A surface that mixes hydrocarbon with charge poses two problems at once: a binder must cover the nonpolar side chains, yet avoid stripping water from charged groups without offering them a partner. The site considered here, on an HTH MerR-type domain-containing protein from Actinomycetes, was such a surface, largely helical, with leucines and isoleucines lying among acidic and basic residues. Nothing here rests on binding measurements; every structure and outcome is a prediction.

Target sequence: MGELLRIGEVAARAGVSTRTVDFYTSLGLLTPSGRTSGNFRLYEPDVVQRIHAIRRLEADGVALDDIARALRTPDADHLAQLLDQLSQDLHALRAALPSADPEVHGLLTAIATRIRSLVLTALQIATDLSPPV

The starting minibinder, 75 residues long, met it with two helices: SNVDFDALSPEEQEDYLRMQALLGRFDERIAEVTEAWRLMMRKAAGGSPLYEEIAEILKRRIVHLAAIKAYLAGQ

Computed backbone of the complex, before any changes:
């Protein structure tokens, strides 16, 4: 369980404003774990790591709305759905390969192969999951 | 990550390390797909519908990988 953090502490540790934490929360990218008696939101400490991941994706040009849609389904049933969607999108990528330039083929094939390997590993771990340590 | 590794049992330590390694593999894959996506975006700049389509597929992969990583990190 560990110590829960108020929004100000999350913001300080993540290097963002409390407005940014609030905005990400309103989009469903962050989920509060509870509230204080003063009605302030509380977060698990791993929210700081999640904020860092969100900001890396934003810096790489991924639209925040796309990030929000992908992250709003964080339970085990939705993990299986996300893994299935990943497999279907790998199929779509492979269908595009015959039309791509030959120098692109090797790159896309390597990416698809490594993603498939990772998906299989994540699925195996997900079937064995218990609460995080 | 304020986990006290030394307080974990040997089995818990092994599980923790396996999870950290898995999260790192997600980071590596996200980085790879991001670079491929940037390359496809450059190829699409000349007005290629093919490379635009490939870029959109790769973009969805980045988002899905990040979502799966975030779920696993919260476990």
């Amino acid at each position: 369980m560990g110590e829960l953090l108020r929004i100000g502490e999350v913001a300080a540790r993540a290097g963002v404003s409390t407005r940014t934490v609030d905005f990400y929360t309103s989009l469903g990218l962050l989920t509060p774990s509870g509230r204080t008696s003063g009605n302030f939101r509380l977060y698990e400490p791993d929210v700081v790591q999640r904020i860092h991941a969100i900001r890396r994706l934003e810096a790489d040009g991924v639209a925040l709305d796309d990030i929000a849609r992908a992250l709003r389904t964080p339970d085990a049933d939705h993990l299986a759905q996300l893994l299935d969607q990943l497999s279907q999108d790998l199929h779509a990528l492979r269908a595009a390969l015959p039309s791509a330039d030959p120098e692109v083929h090797g790159l896309l094939t390597a990416i698809a192969t490594r993603i498939r390997s990772l998906v299989l590993t994540a699925l195996q771990i997900a079937t064995d999951l218990s609460p995080p340590v | 990550s304020n986990v006290d590794f030394d307080a974990l049992s040997p089995e818990e330590q092994e599980d923790y390390l396996r999870m950290q390694a898995l999260l790192g593999r997600f980071d590596e894959r996200i980085a790879e797909v991001t670079e491929a996506w940037r390359l496809m975006m450059r190829k699409a700049a000349g007005g290629s519908p093919l490379y635009e389509e490939i870029a959109e597929i790769l973009k969805r992969r980045i988002v899905h990988l990040a979502a799966i990583k975030a779920y696993l990190a919260g476990q």

Each trial was made on, and compared with, the best design so far, called the reference. Replacements always refer to the binder.

For W37Y, in helix 1, the predicted binding verdict was neutral. Tryptophan had rested against target D60, whereas the smaller tyrosine found no steady partner. That contact apparently contributed little, and the starting design remained the reference.

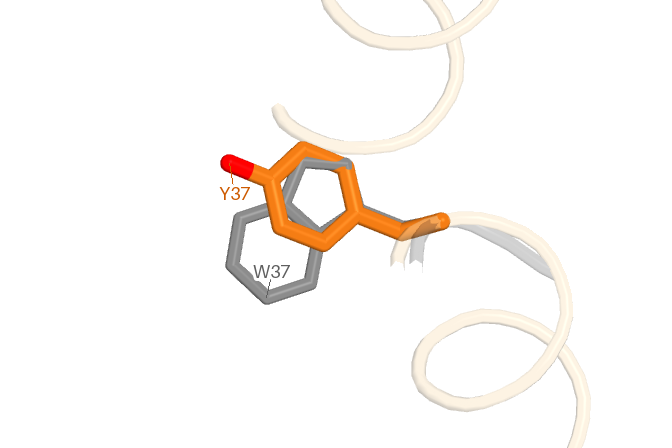
W37Y, with the old binder laid onto the new pose and no target residue near enough to draw; close-ups show old side chains in gray, new ones in orange and target residues in blue. Dashes in these pictures mark polar contacts in a single prediction; the description keeps to bonds found in a majority of the models.

With R29H introduced into helix 1, binding was predicted to stay about the same. Arginine had touched target L118 and R114, a like charge. Histidine kept both and added I111 and I115, but the pose shifted and contacts elsewhere were traded, perhaps cancelling any benefit.

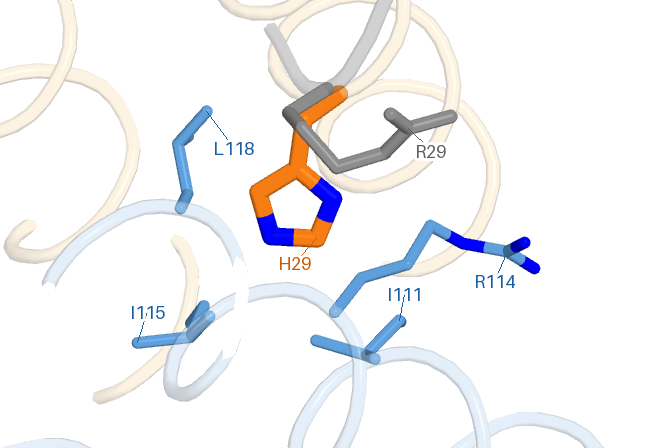
R29H beside target I111, R114, I115 and L118.

Against the target, the F26Y variant was computed to perform on par with the reference. This helix 1 phenylalanine had covered target L118 and A122; tyrosine, in a shifted pose, held only L118. The added hydroxyl seemed to be accommodated without being useful.

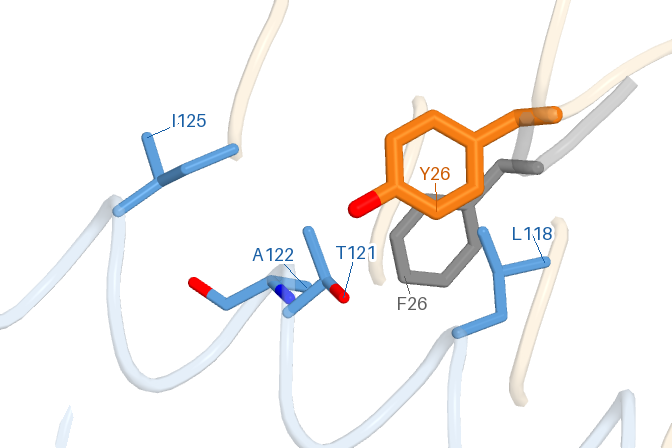
F26Y with target L118, T121, A122 and I125.

For R38H, the computed verdict was neutral. Histidine, shorter and mostly uncharged, lost the salt bridge from helix 1 to target D60. Ion pairs exposed to water often contribute little, which may have been the case here.

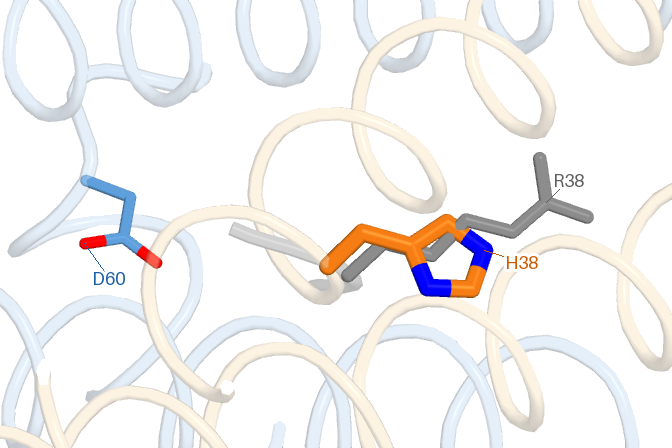
R38H near target D60.

When T34R+L50K was introduced, predicted binding improved. In helix 1, arginine turned a simple contact with target D60 into a salt bridge. In helix 2, lysine gave up leucine's packing on the target's S99 and A100 and had no steady partner in this model. Added positive charge may have suited the target's acidic residues, but the two effects could not be separated. This variant became the reference.

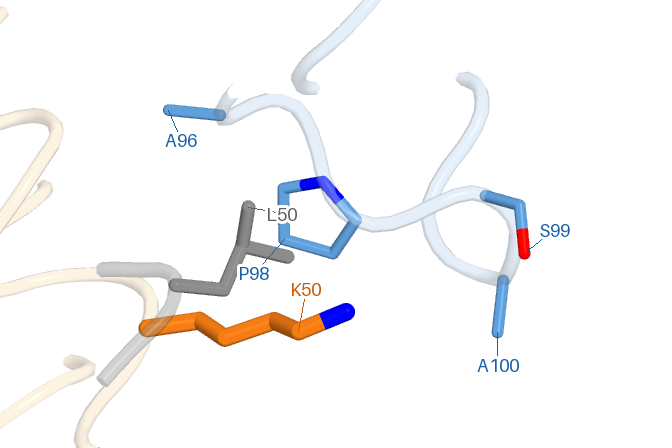
L50K with target A96, P98, S99 and A100.

The F26A variant performed about as well as the reference in the prediction and was not kept. Alanine only grazed target L118 and no longer reached A122, while binder L22 picked up target T121. The ring was evidently dispensable in this setting.

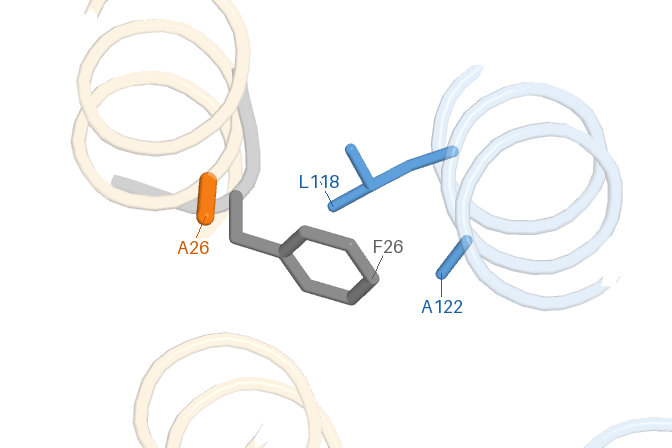
F26A opposite target L118 and A122.

For K59W, the predicted verdict was strongly unfavorable. The helix 2 lysine had lain against target V62, and with tryptophan no reliable complex could be modelled. A rigid indole may not have fitted where a flexible, charged chain had, although one lost contact hardly explained so large an effect.

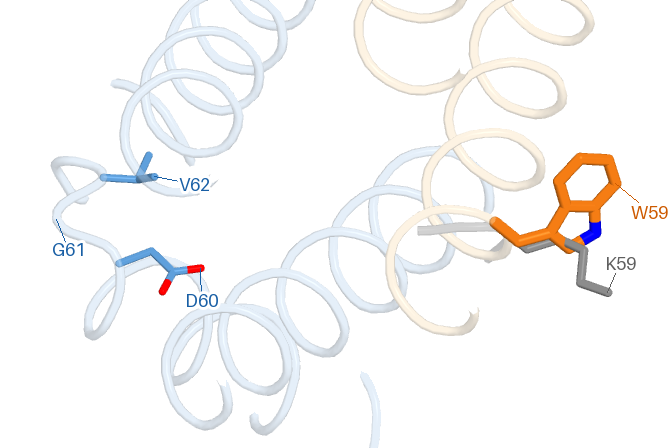
K59W near target D60, G61 and V62.

With F26I+Y71M introduced, binding was predicted to weaken greatly, and the binder's placement became uncertain. F26 had covered target L118 and A122, while Y71, near the end of helix 2, had lain on target P74, D75 and L79. Since position 26 had tolerated tyrosine and alanine, loss of the Y71 ring was the likelier cause, but isoleucine was never tested alone.

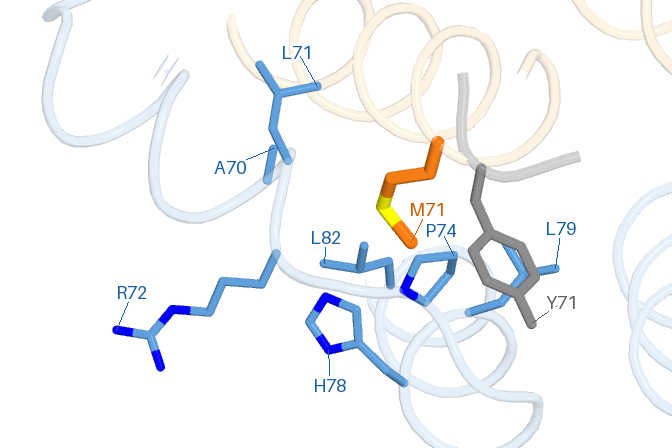
Y71M among target residues including P74, H78, L79 and L82.

The I54P variant was computed to perform far worse than the reference, with no dependable pose. Isoleucine had packed against target A96 and L108. Proline lacks the amide hydrogen that a helix needs, so it probably distorted helix 2 as well as removing that packing.

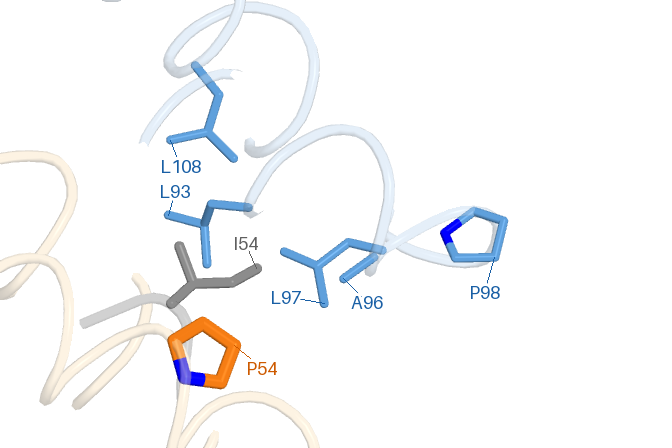
I54P with target L93, A96, L97, P98 and L108.

For V33T+I68F, the modelled verdict was favorable. Threonine in helix 1, like valine before it, merely brushed target I111 and I115. In helix 2, isoleucine had met target L79, L82 and L83, whereas phenylalanine met L79, L83 and L86. A broad ring plausibly filled this leucine-lined surface better, though neither replacement was tested separately. Binder R61 meanwhile lost its salt bridge to target D89. Both replacements passed into the new reference.

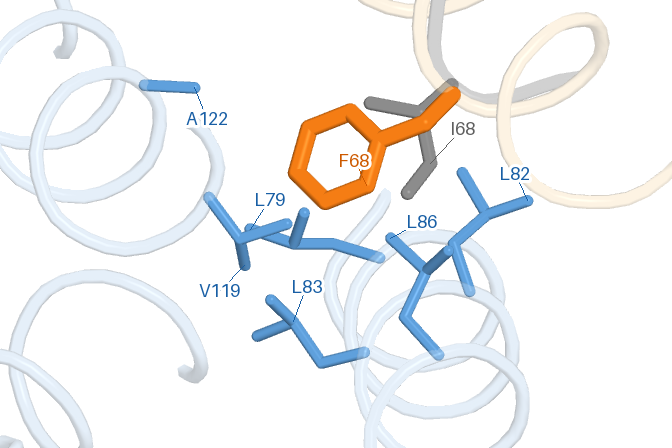
I68F among target L79, L82, L83, L86, V119 and A122.

When Y51W+L58G was introduced into helix 2, predicted binding fell sharply and no convincing pose emerged. Y51 had hydrogen-bonded to target D101 and rested on V104; L58 had packed on target L108. Tryptophan lacks the hydroxyl, while glycine removes a side chain and destabilizes helices, so either could have been responsible.

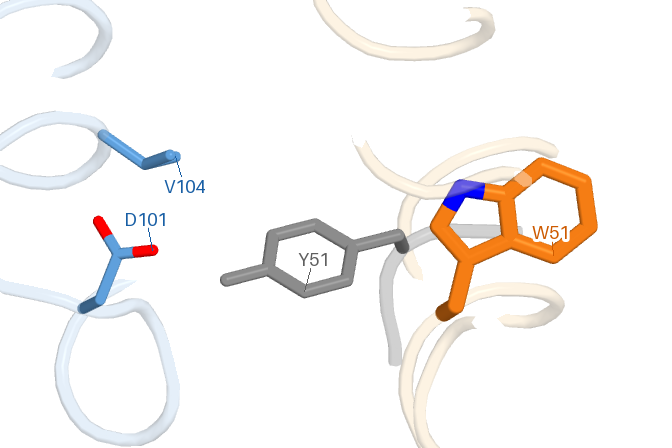
Y51W near target D101 and V104, with the variant laid onto the earlier design's pose.

The R29L variant was predicted to perform worse than the reference. Leucine kept arginine's contacts with target R114, I115 and L118 and removed the like-charge pairing, so the contacts did not explain the loss. Given the earlier tolerance of histidine, this position may have preferred a side chain with some polarity.

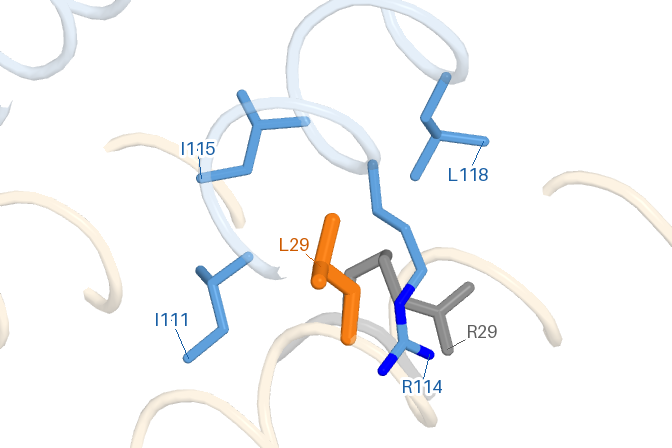
R29L beside target I111, R114, I115 and L118.

For D15L+E32R, both in helix 1, the computed verdict was strongly unfavorable, and no trustworthy complex was obtained. D15 had touched target L129; E32 had packed on target I111 and formed a salt bridge with R114. Reversing that charge could have turned attraction into repulsion, though D15L may also have contributed.

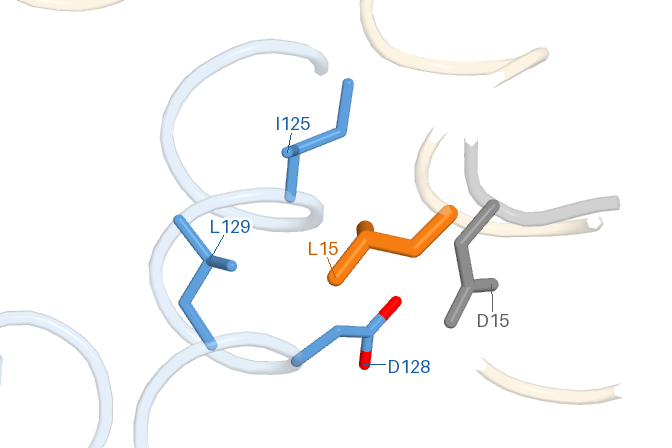
D15L with target I125, D128 and L129.

With R18M+T33M introduced into helix 1, binding was expected to stay about the same. Position 18 exchanged a salt bridge to target D128 for packing on I125, and position 33 settled more firmly on target I115. The new nonpolar contacts perhaps just repaid the lost ion pair, and the reference stood.

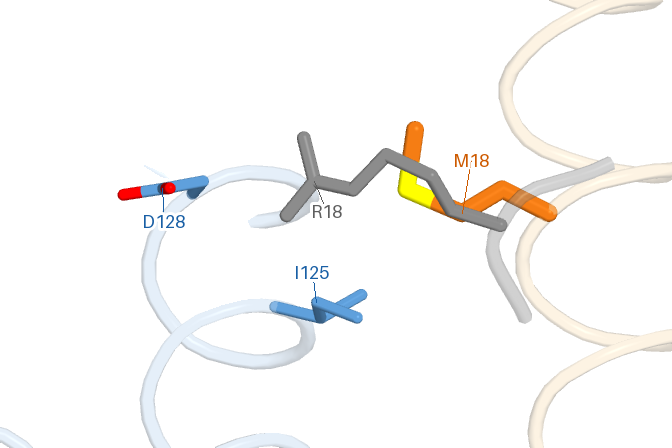
R18M with target I125 and D128.

The E32Q+L72E variant performed far worse than the reference in the calculation, yielding no reliable pose. Glutamine removed the charge that had paired with target R114. Glutamate placed a new charge at the end of helix 2, where leucine had lightly touched target A122 and A126. Both changes were plausible liabilities.

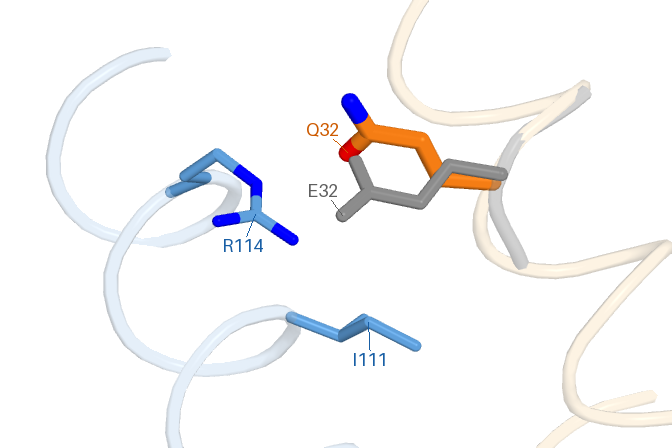
E32Q near target I111 and R114, with the variant laid onto the earlier design's pose.

For E32N+K50Y, the predicted verdict was strongly unfavorable. The short, neutral asparagine scarcely reached target I111 and R114, and the salt bridge disappeared. Lysine 50 had by then acquired a hydrogen bond to the backbone of target S99; tyrosine bonded instead to the backbones of A96 and A100. Binder K43 also lost its salt bridge to target D101. The new hydrogen bonds apparently could not offset these losses.

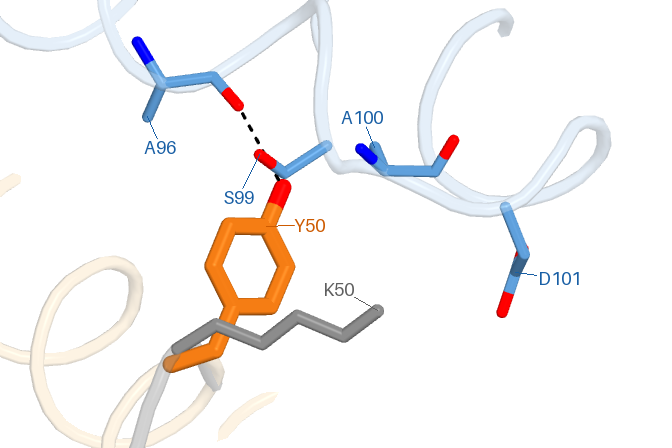
K50Y with target A96, S99, A100 and D101.

When F26Y+L65R was introduced, binding was predicted to weaken greatly, with no credible placement of the binder. F26 had covered target L118 and A122, and L65, in helix 2, had packed against target L86 and I115. F26Y alone had been neutral on an earlier reference, so the probable cause was arginine's charge being forced among hydrocarbon side chains.

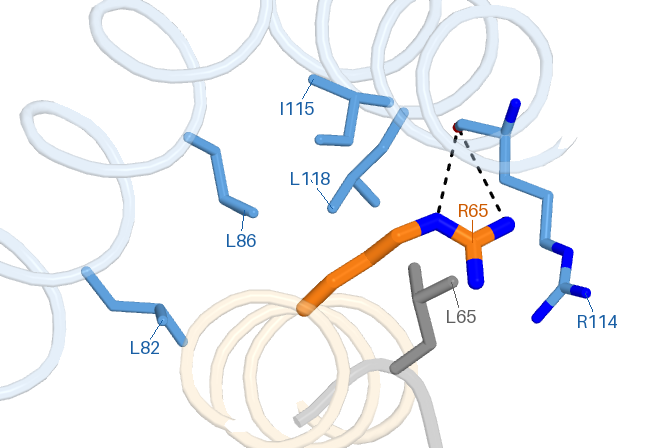
L65R among target L82, L86, R114, I115 and L118.

The R61L variant was computed to perform far better than the reference. This helix 2 arginine had lain against target D89 and I115, no longer forming a salt bridge. Leucine kept both contacts and added target L90, presumably sparing the cost of burying an unpaired charge. Elsewhere, binder K43 switched its salt bridge from target D101 to E103, and binder K50 paired with D101. The replacement was kept.

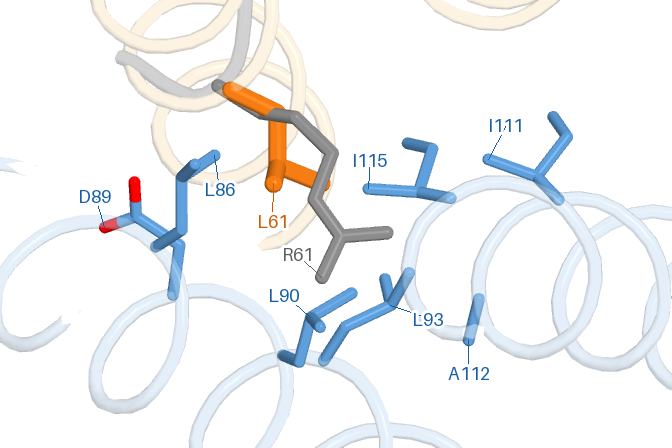
R61L among target residues including L86, D89, L90, L93 and I115.

The best design overall thus carried V33T+T34R+L50K+R61L+I68F. It was predicted to bind far better than the starting design, through a confidently modelled interface.

Final sequence: SNVDFDALSPEEQEDYLRMQALLGRFDERIAETREAWRLMMRKAAGGSPKYEEIAEILKRLIVHLAAFKAYLAGQ

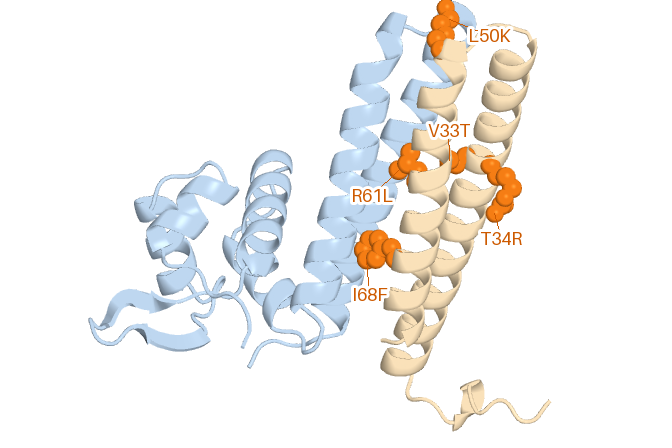
The final complex, with the target in pale blue, the binder in pale orange and side chains that differ from the start as orange spheres.

For this target, the predictions favored a continuous nonpolar face on binder helix 2. I54, I57, L58, L61, L65 and F68 covered the target's leucine-rich helices, with aliphatic side chains along most of the row and an aromatic ring at 68. Leucine at 61 was the one improvement traceable to a single replacement. Tyrosines flanked the row, Y51 hydrogen-bonding to target D101 and Y71 lying on target H78, L79 and L82.

Charges were favored around this face, where they found partners: binder E32 with target R114, K43 with E103, K50 with D101 and R60 with D89. Every variant lacking E32 fared far worse, although each carried a second replacement. Binder positions 26, 37 and 38 appeared more forgiving.

The predictions argued against proline at 54, tryptophan at 59, leucine at 29 and unpaired charge in the nonpolar face at 61 and probably 65. Less certainly, because the evidence came from paired replacements, they discouraged glycine at 58, acid at 72 and the loss of either flanking tyrosine.